User: How does a binder meet a surface where greasy side chains lie beside charges and exposed backbone? The target is a DUF2175 domain-containing protein from Acidiplasma, and the binder is a nanobody.

Target sequence: MEYNCYLCNKTIKTGEKFTFTKEGSVHLDCFISNKRKSLDEGRLEYLRTLSLILDYELTYLIQLLSLRTDDKESQELVRKRITAIEKESGETTNLIYNL

Starting nanobody: QVQLVESGGGVVQPGRSLRLSCAASGFTISDHVTGWYRQAPGKQRELVAYIVAGSSSTRYADSVKGRFTISRDNSKNTMYLQMNSLKPEDTAVYYCARFSLGYPDNLYWGQGTQVTVSS

This is the structural model for those sequences.
């Protein structure tokens, strides 16, 4: 199943960092670049911090999604960590979106 | 464990309404991007609507804009799809889903509920 980035109009492929806003799915880099263009210079350091946090959160999420184990206790831990980091990523997305 | 259970499908005449429900367990529904997909016979699964995580912001496919409304009741951990002015082309199995950020192919799905719109 494929999504298109609403900024670059290219397909978002497995392993690429992306998020969702009310405008649709969007590549991380496209989302940050577009926001930077419209933001007051006094807010640019805050955007830089948020973009690094979201980059790390999505990187961690991608690693968790690729983790394989046969152990049921380990599988359950991984599912819980995925759930937690998706929540954090969504919150960071909203902070960036509303700048 | 993550579970999503759809209900509310049925057979209705064109122009009528249905409300689908999606009961979620194993996660808090408002913490994630969640929404609805549908699949008609012989067609690929298509996005219908979603709600953005942590907000009331929504997005709709063009084919359902103005006719369908997605919502959620956080006290019941349940998402809804109100489908008005139904057309024969809305006939499909409807699935609720929790979307995956950063990994477009890894969704959590329900079993689906059939909606049939015919005379």
């Amino acid at each position: 199943m494929e999504y298109n980035c609403y900024l670059c109009n290219k397909t978002i492929k497995t392993g690429e960092k992306f998020t969702f806003t009310k405008e649709g799915s969007v590549h991380l880099d496209c989302f940050i670049s577009n926001k930077r263009k419209s933001l007051d210079e006094g807010r640019l350091e805050y955007l830089r911090t948020l973009s690094l946090i979201l980059d790390y959160e999505l990187t961690y999420l991608i690693q968790l999604l690729s983790l394989r184990t046969d152990d049921k206790e380990s599988q359950e831990l991984v599912r819980k960590r995925i759930t937690a980091i998706e929540k954090e990523s969504g919150e960071t997305t909203n902070l960036i979106y509303n700048l | 464990q993550v579970q999503l259970v759809e209900s509310g499908g049925g057979v209705v005449q064109p122009g009528r309404s249905l409300r689908l429900s999606c009961a979620a367990s194993g996660f808090t529904i408002s913490d994630h991007v969640t929404g609805w997909y549908r699949q008609a016979p012989g067609k690929q699964r298509e996005l219908v609507a979603y709600i953005v995580a942590g907000s009331s912001s929504t997005r709709y496919a063009d084919s359902v804009k103005g006719r369908f409304t997605i919502s959620r009741d956080n006290s019941k951990n349940t998402m809804y799809l109100q489908m008005n002015s139904l057309k024969p082309e809305d006939t499909a199995v409807y699935y609720c889903a929790r979307f995956s950020l950063g990994y477009p192919d890894n969704l959590y799905w329900g079993q689906g509920t059939q909606v049939t719109v015919s005379s």

Expert: It must cover the nonpolar patches while giving polar groups partners in place of water. Initially, binder Leu101 in CDR3 lies against target Phe20 and Leu58, while binder Arg98 and Asp31 pair with target Glu86 and Lys87, respectively. All structures and binding effects here are computed predictions, not laboratory measurements. Numbering is sequential along each chain, without an antibody scheme, and the parent means the best design so far.

User: Do S30G and S57Q tighten or loosen the modelled complex?

Expert: They tighten it in the model, and this mutant becomes the parent. Binder position 30 in CDR1 has no stable contact either way, and Gln57 in CDR2 rests against target Lys22 as serine did. The contacts don't explain the gain.

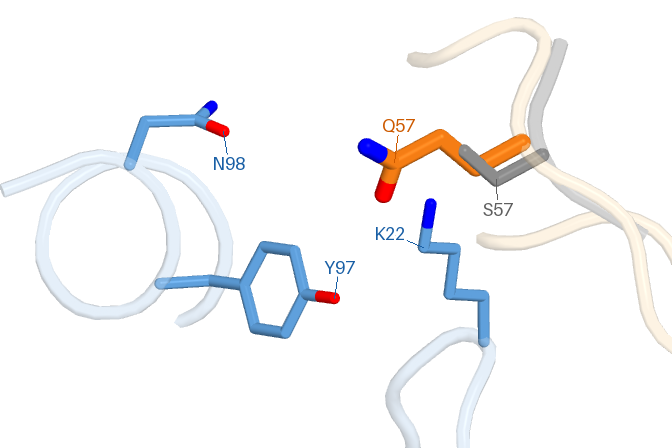
S57Q near target Lys22, with the old side chain gray, the new one orange and target residues blue. Throughout, dashed lines are the polar contacts of just the one model drawn; the text counts only contacts that most of the models share.

User: What is the expected outcome of H32F with G102L?

Expert: Binding is likely impaired, so the parent stays. In CDR1, binder Phe32 keeps histidine's contacts with target Thr83 and Glu86. Binder Leu102 presses against target Leu61, Ile62 and Leu65, which glycine only grazed. Losing histidine's polarity or glycine's flexibility may outweigh that added packing.

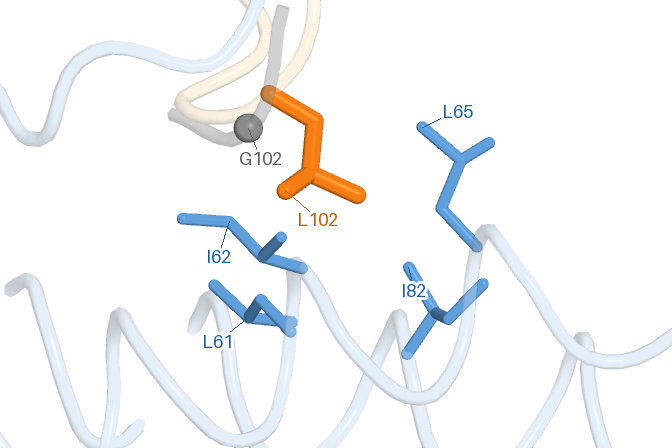
G102L beside target Leu61, Ile62 and Leu65.

User: What affinity change is expected for G54F, S100R and G102L?

Expert: A large predicted decrease. In CDR2, binder Phe54 gains contact with the target helix from Lys87 to Asn94. Binder Arg100 replaces serine's hydrogen bond to target Glu86 with a salt bridge, and Leu102 again reaches the nonpolar patch. Binder Leu101, however, loses target Ser89. Two enlarged neighbours may strain CDR3.

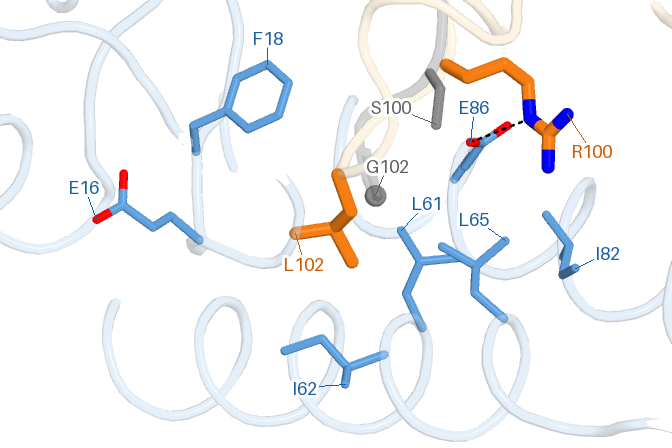
G102L and S100R near target Leu61, Leu65 and Glu86.

User: Quick check on S100V, Y103F and P104T: gain, loss, or wash?

Expert: A large predicted loss. Binder Val100 touches target Leu65 but cannot make serine's hydrogen bond to Glu86, a plausible cost. Binder Phe103 keeps tyrosine's contacts, while Thr104 trades a backbone hydrogen bond with target Tyr3 for a bond to Thr14.

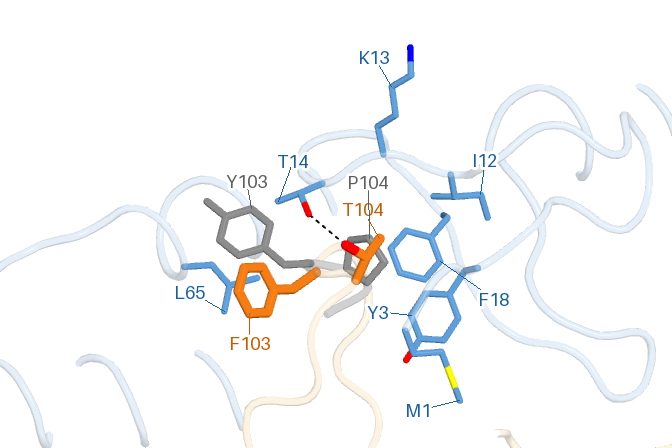
P104T and Y103F among target Tyr3, Thr14, Phe18 and Leu65.

User: Would you expect H32Q, L101I and Y103W to loosen the hold?

Expert: Yes, the predicted hold is far looser. Binder Ile101 touches target Thr19 and Leu61 but loses leucine's contacts with Phe20, Leu58 and Ser89, and its backbone bond to Glu86. Branching nearer the backbone may fit poorly here. Binder Gln32 exchanges histidine's packing for a bond to the target Thr83 backbone, and Trp103 keeps tyrosine's partners.

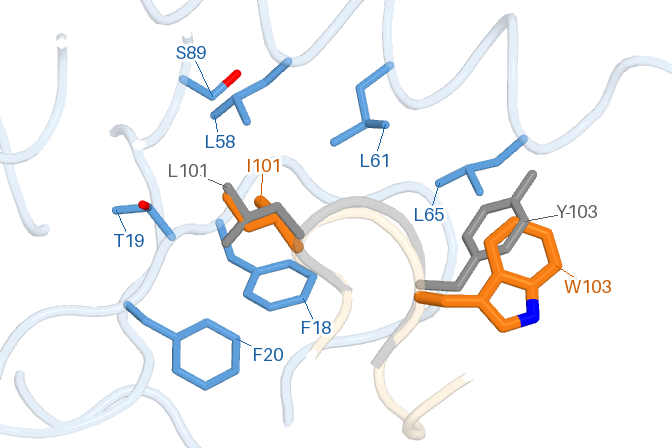
L101I and Y103W with target Thr19, Phe20, Leu58 and Leu65.

User: Predict how G54F, Q57G and Y103R affect complex formation.

Expert: It is predicted to be favoured, and all three carry forward. Where glycine only brushed target Asn94, binder Phe54 covers Lys87, Gly90, Glu91 and Asn94. Target Gly90, lacking a side chain, plausibly leaves room for a ring on the helix. That may offset binder Gly57 nearly releasing target Lys22, and binder Arg103 keeping target Leu65 but losing Thr14 and approaching the like-charged Arg68.

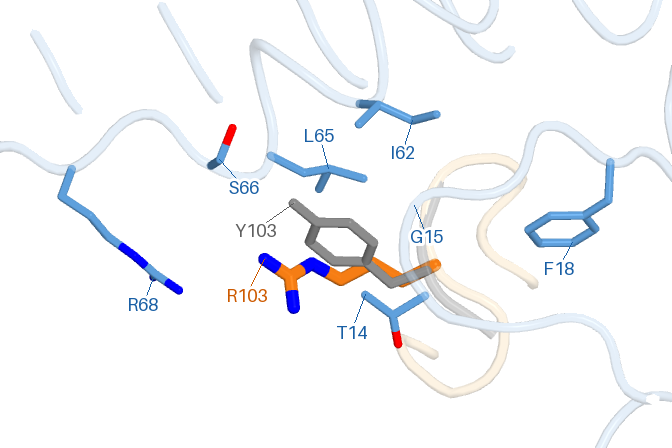
Y103R near target Thr14, Leu65 and Arg68.

User: In the model, do T58Y, S100Y and L101H tighten or loosen the complex?

Expert: They greatly loosen the modelled complex. Binder Tyr100 gives up serine's bond to target Glu86 and leans on Leu65 and Ile82. Binder His101 hydrogen-bonds to target Thr19 and Glu86, but burying a polar ring beside Leu58 and Leu61 may be costly. Binder position 58 remains peripheral.

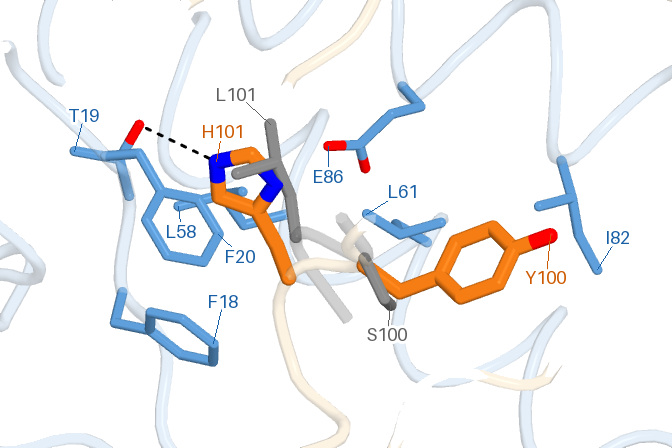
L101H and S100Y among target Thr19, Leu58, Ile82 and Glu86.

User: How should V52H with R103M compare with the parent?

Expert: Binding is expected to be severely impaired. Binder His52 retains valine's contact with target Thr21 and adds a bond to the Phe20 backbone, while binder Met103 stays against target Leu65. Elsewhere, binder Phe54 and Arg59 lose target Asn94 and Gly24, respectively, suggesting that the larger histidine displaces CDR2.

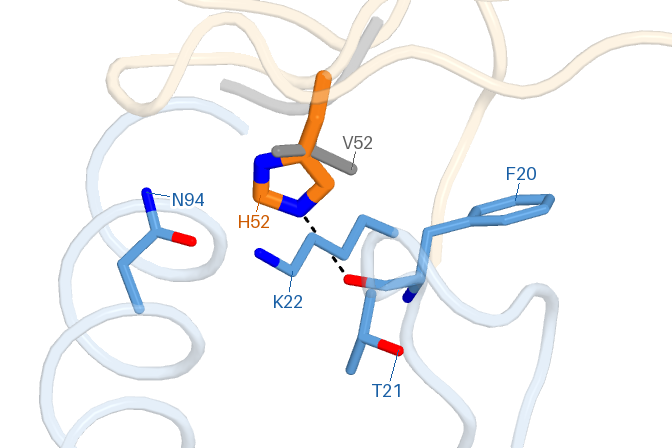
V52H beside target Phe20, Thr21 and Lys22.

User: What happens to predicted affinity with F27S, Y50H and F99Y?

Expert: It falls sharply in the prediction. Binder Tyr50 touched target Phe20 and hydrogen-bonded to the backbone of Thr21 and Gly24; the shorter histidine apparently cannot reach. Binder Tyr99 adds target Tyr3. Binder Ser27 loses only a faint contact, but nearby Asp31 loses its salt bridge, so CDR1 may suffer too.

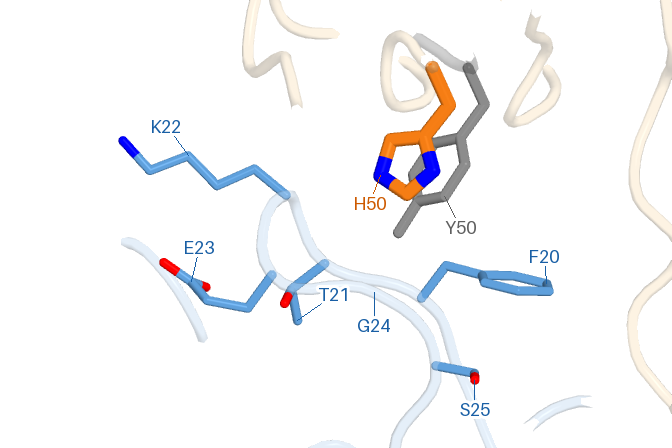
Y50H facing target Phe20, Thr21 and Gly24.

User: S100I, L101W and R103S: gain, loss, or wash?

Expert: A heavy computed loss. Binder Trp101 touches more than leucine did, adding target Leu58, Leu61 and Gly90, but may crowd the site. Binder Ile100 forfeits the hydrogen bond to target Glu86, and binder Ser103 scarcely reaches target Leu65, where arginine rested.

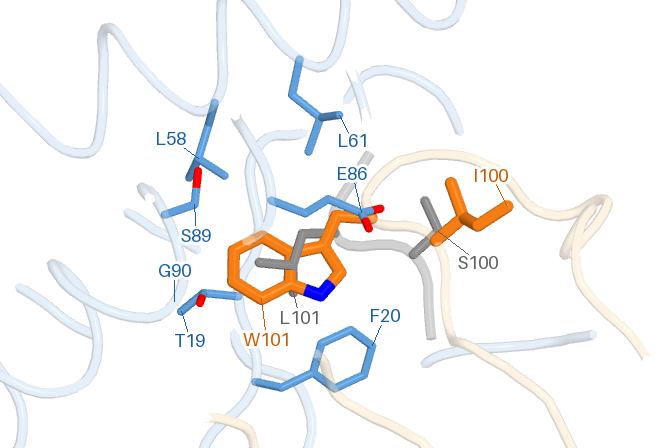
L101W and S100I with target Phe20, Leu58, Glu86 and Gly90.

User: Would H32S and F54N loosen the nanobody's grip?

Expert: Yes, by a wide predicted margin. Binder Ser32 loses histidine's contacts with target Thr83 and Glu86, and binder Arg98 also lets go of Thr83. Binder Asn54 hydrogen-bonds to the target Lys87 backbone but covers less helix than phenylalanine. Either smaller side chain could be responsible.

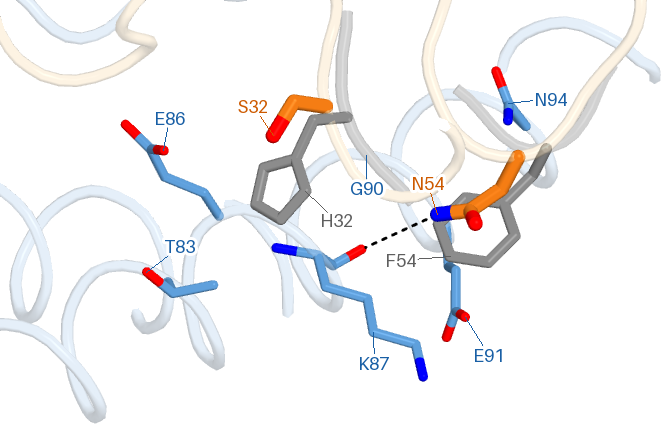
F54N and H32S along target Thr83, Glu86, Lys87 and Asn94.

User: What do V52H, S55T and S100Y do to complex formation?

Expert: It is predicted to be strongly disfavoured. No reliable bound arrangement emerges, so the new contacts are unknown. In the parent, binder Val52 touches target Thr21, binder Ser55 skims target Asn94, and binder Ser100 bonds to target Glu86.

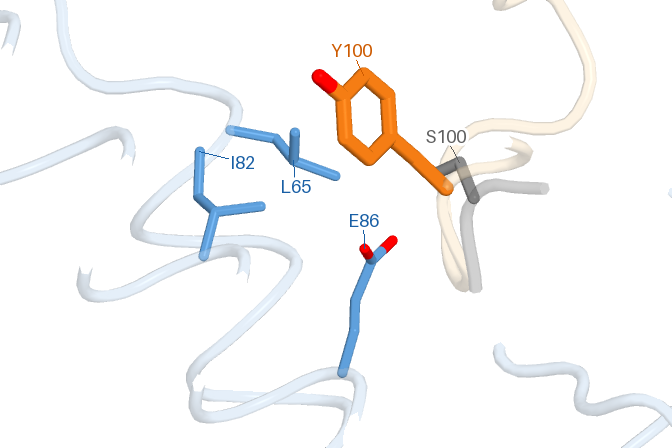
S100Y near target Leu65, Ile82 and Glu86.

User: Is the complex tighter or looser with V33F, R59K and S100Y?

Expert: Far looser, as modelled. Binder Phe33 keeps target Phe20 and adds Gly90, but binder Lys59 lacks arginine's bond to the target Glu23 backbone. Binder Tyr100 touches target Glu86 without bonding to it, suggesting that a hydroxyl helps only at the proper reach.

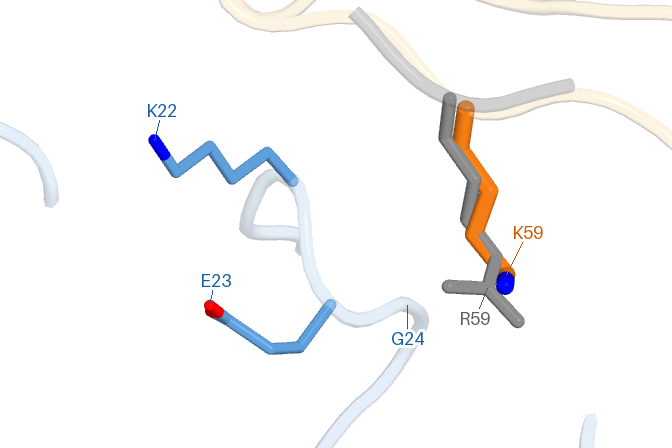
R59K beside target Lys22, Glu23 and Gly24.

User: What binding outcome is expected for V33T, P104M and L107N?

Expert: Improved binding is predicted, making this mutant the parent. Binder Thr33 keeps valine's contact with target Phe20. Binder Met104 leaves proline's partners, target Tyr3 and Ile12 through Thr14, for Met1, while binder position 107 remains marginal. Binder Leu101 now meets target Leu61 instead of Ser89, and binder Arg103 reaches target Thr14. CDR3 may settle better, though no single substitution can be credited.

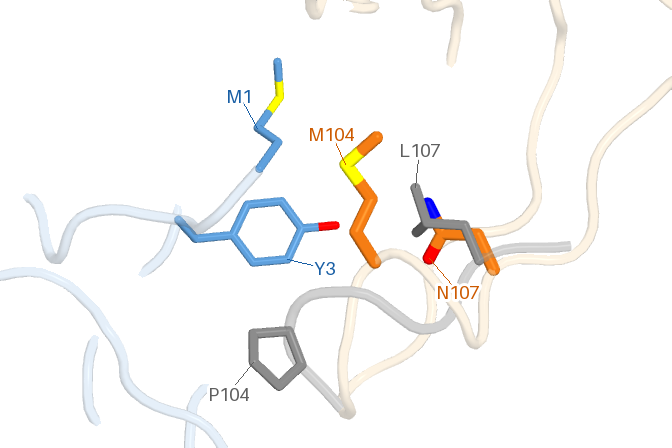
P104M and L107N near target Met1 and Tyr3, with the old binder laid onto the new pose.

User: What is the expected affinity change for Y50N, R98D and Y108W?

Expert: A steep predicted decrease, with no trustworthy pose to inspect. The parent's Tyr50 bonds to target backbone, its Arg98 engages target Thr83 and Glu86, and its Tyr108 only grazes target Arg79. Asparagine may be too short, and aspartate could repel Glu86.

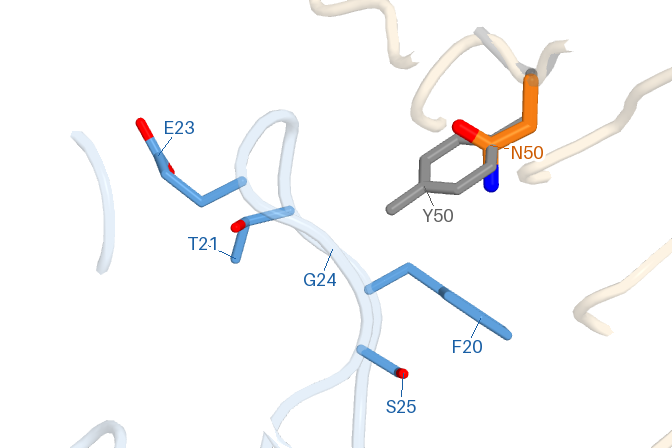
Y50N laid onto the parent's pose, near target Phe20, Thr21 and Gly24.

User: Gain, loss, or wash for G57A, R98H and L101K?

Expert: A large modelled loss. Binder Ala57 gains contact with target Lys22, and binder Lys101 adds a salt bridge to target Glu86 and a bond to Ser89. But binder His98 loses arginine's salt bridge and its bond to target Thr83. Burying lysine's charge near target Leu58 may also cost more than it returns.

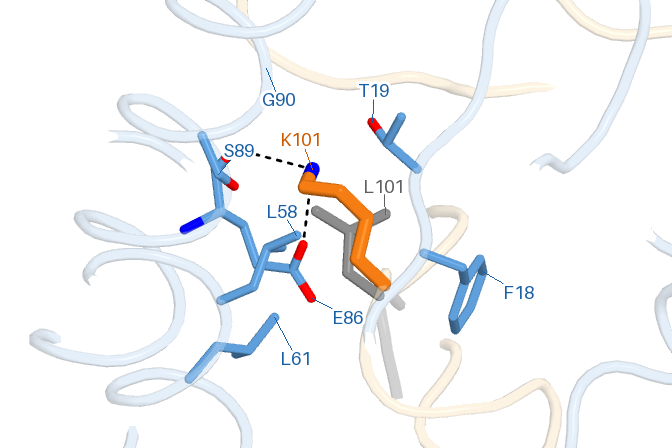
L101K among target Leu58, Glu86 and Ser89.

User: Would you expect H32R, Y50Q and V52E to loosen the hold?

Expert: Yes, the computed hold is much weaker. The mutant cannot be placed with confidence, so contacts offer no explanation. It replaces binder residues that touch both the target helix at Thr83 and Glu86 and the stretch from Phe20 to Gly24.

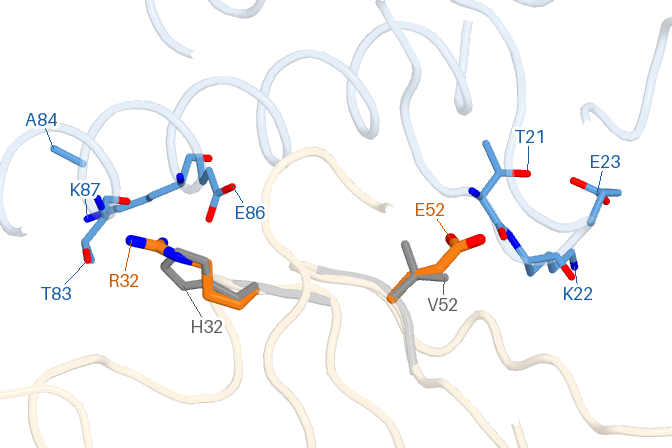
H32R and V52E laid onto the parent's pose, near target Lys22, Thr83 and Glu86.

User: Predict the effect of H32F, F99P and L101Y on complex formation.

Expert: It is predicted to be disfavoured. Binder Phe32 adds target Lys87, binder Pro99 still meets target Phe20, and binder Tyr101 keeps leucine's partners while also pressing on target Glu86 and Ser89. These contacts don't account for the decline; crowding or altered loop shape might.

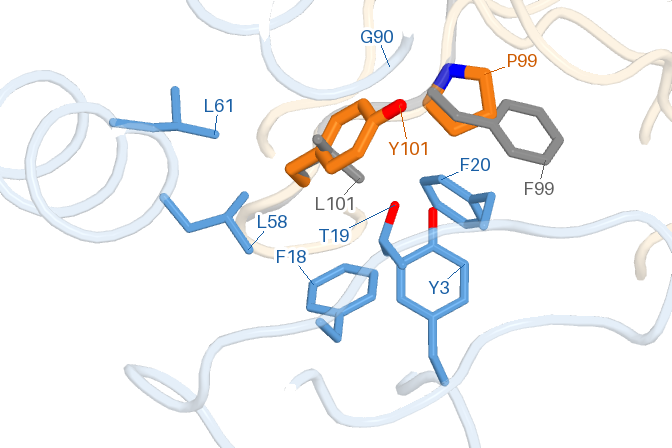
L101Y and F99P with target Thr19, Phe20, Leu58 and Leu61.

User: Do F54S, R59Y and R103L tighten or loosen the complex?

Expert: Neither; predicted binding is about the same, and the parent stays. Binder Ser54 loses the ring's helix packing but keeps the backbone bond to target Asn94. Binder Tyr59 loses the bond to target Glu23, while binder Leu103 trades a bond to target Thr14 for contact with Tyr3 and Phe18. New hydrogen bonds from binder Tyr37 and Ala53 may help compensate.

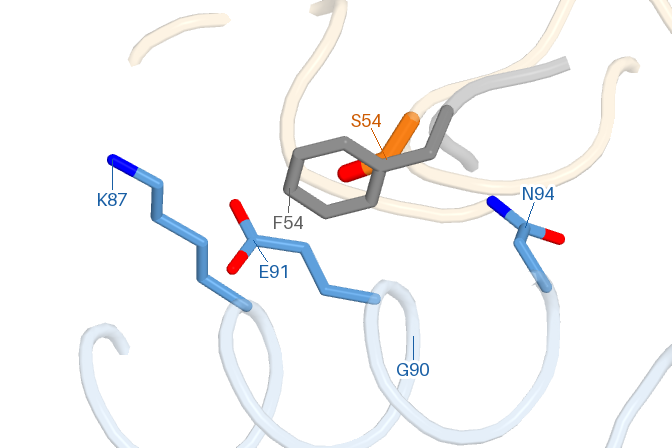
F54S against target Lys87, Gly90, Glu91 and Asn94.

User: Which design is best overall?

Expert: The one carrying S30G, V33T, G54F, S57G (by way of glutamine), Y103R, P104M and L107N. It is predicted to bind far better than the start, with a confidently modelled interface.

Final nanobody: QVQLVESGGGVVQPGRSLRLSCAASGFTIGDHTTGWYRQAPGKQRELVAYIVAFSSGTRYADSVKGRFTISRDNSKNTMYLQMNSLKPEDTAVYYCARFSLGRMDNNYWGQGTQVTVSS

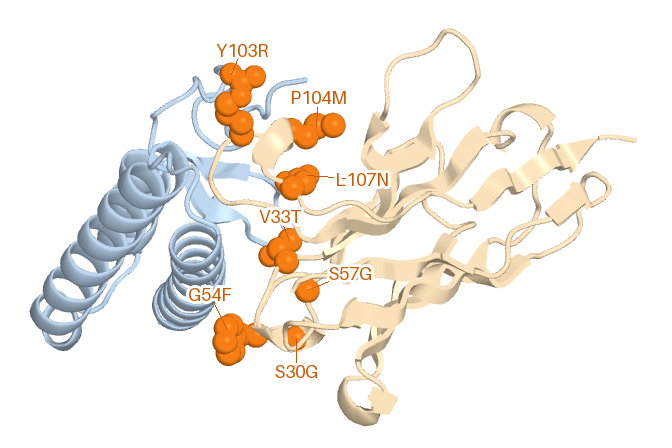
The whole final complex, with the target pale blue, the binder pale orange and side chains that differ from the start as orange spheres.

User: What does this target want from a binder?

Expert: The predictions favor nonpolar packing bordered by well-placed polar partners, though substitutions always come in groups here, so each position's role is inferred. Binder Leu101 supplies a medium-sized hydrophobic side chain for target Thr19, Phe20, Leu58 and Leu61, with binder Thr33 and Phe99 also covering Phe20. Around target Thr83 and Glu86, the favored binder residues are a positive Arg98, a small hydrogen-bonding Ser100 and a polar His32 ring, with Asp31 pairing with target Lys87.

Along target Thr21 to Gly24, the predictions favor binder Tyr50 reaching the backbone beside a compact Val52. Binder Phe54 and Arg59 extend the interface but appear replaceable when other contacts compensate, and positions 57, 103 and 104 leave room for variation.

The changes to avoid are enlarging binder positions 52, 100 or 102, shortening Tyr50 or Arg98, and replacing His32 or Leu101. Every mutant containing one is predicted to bind worse than its parent, even when it gains contacts.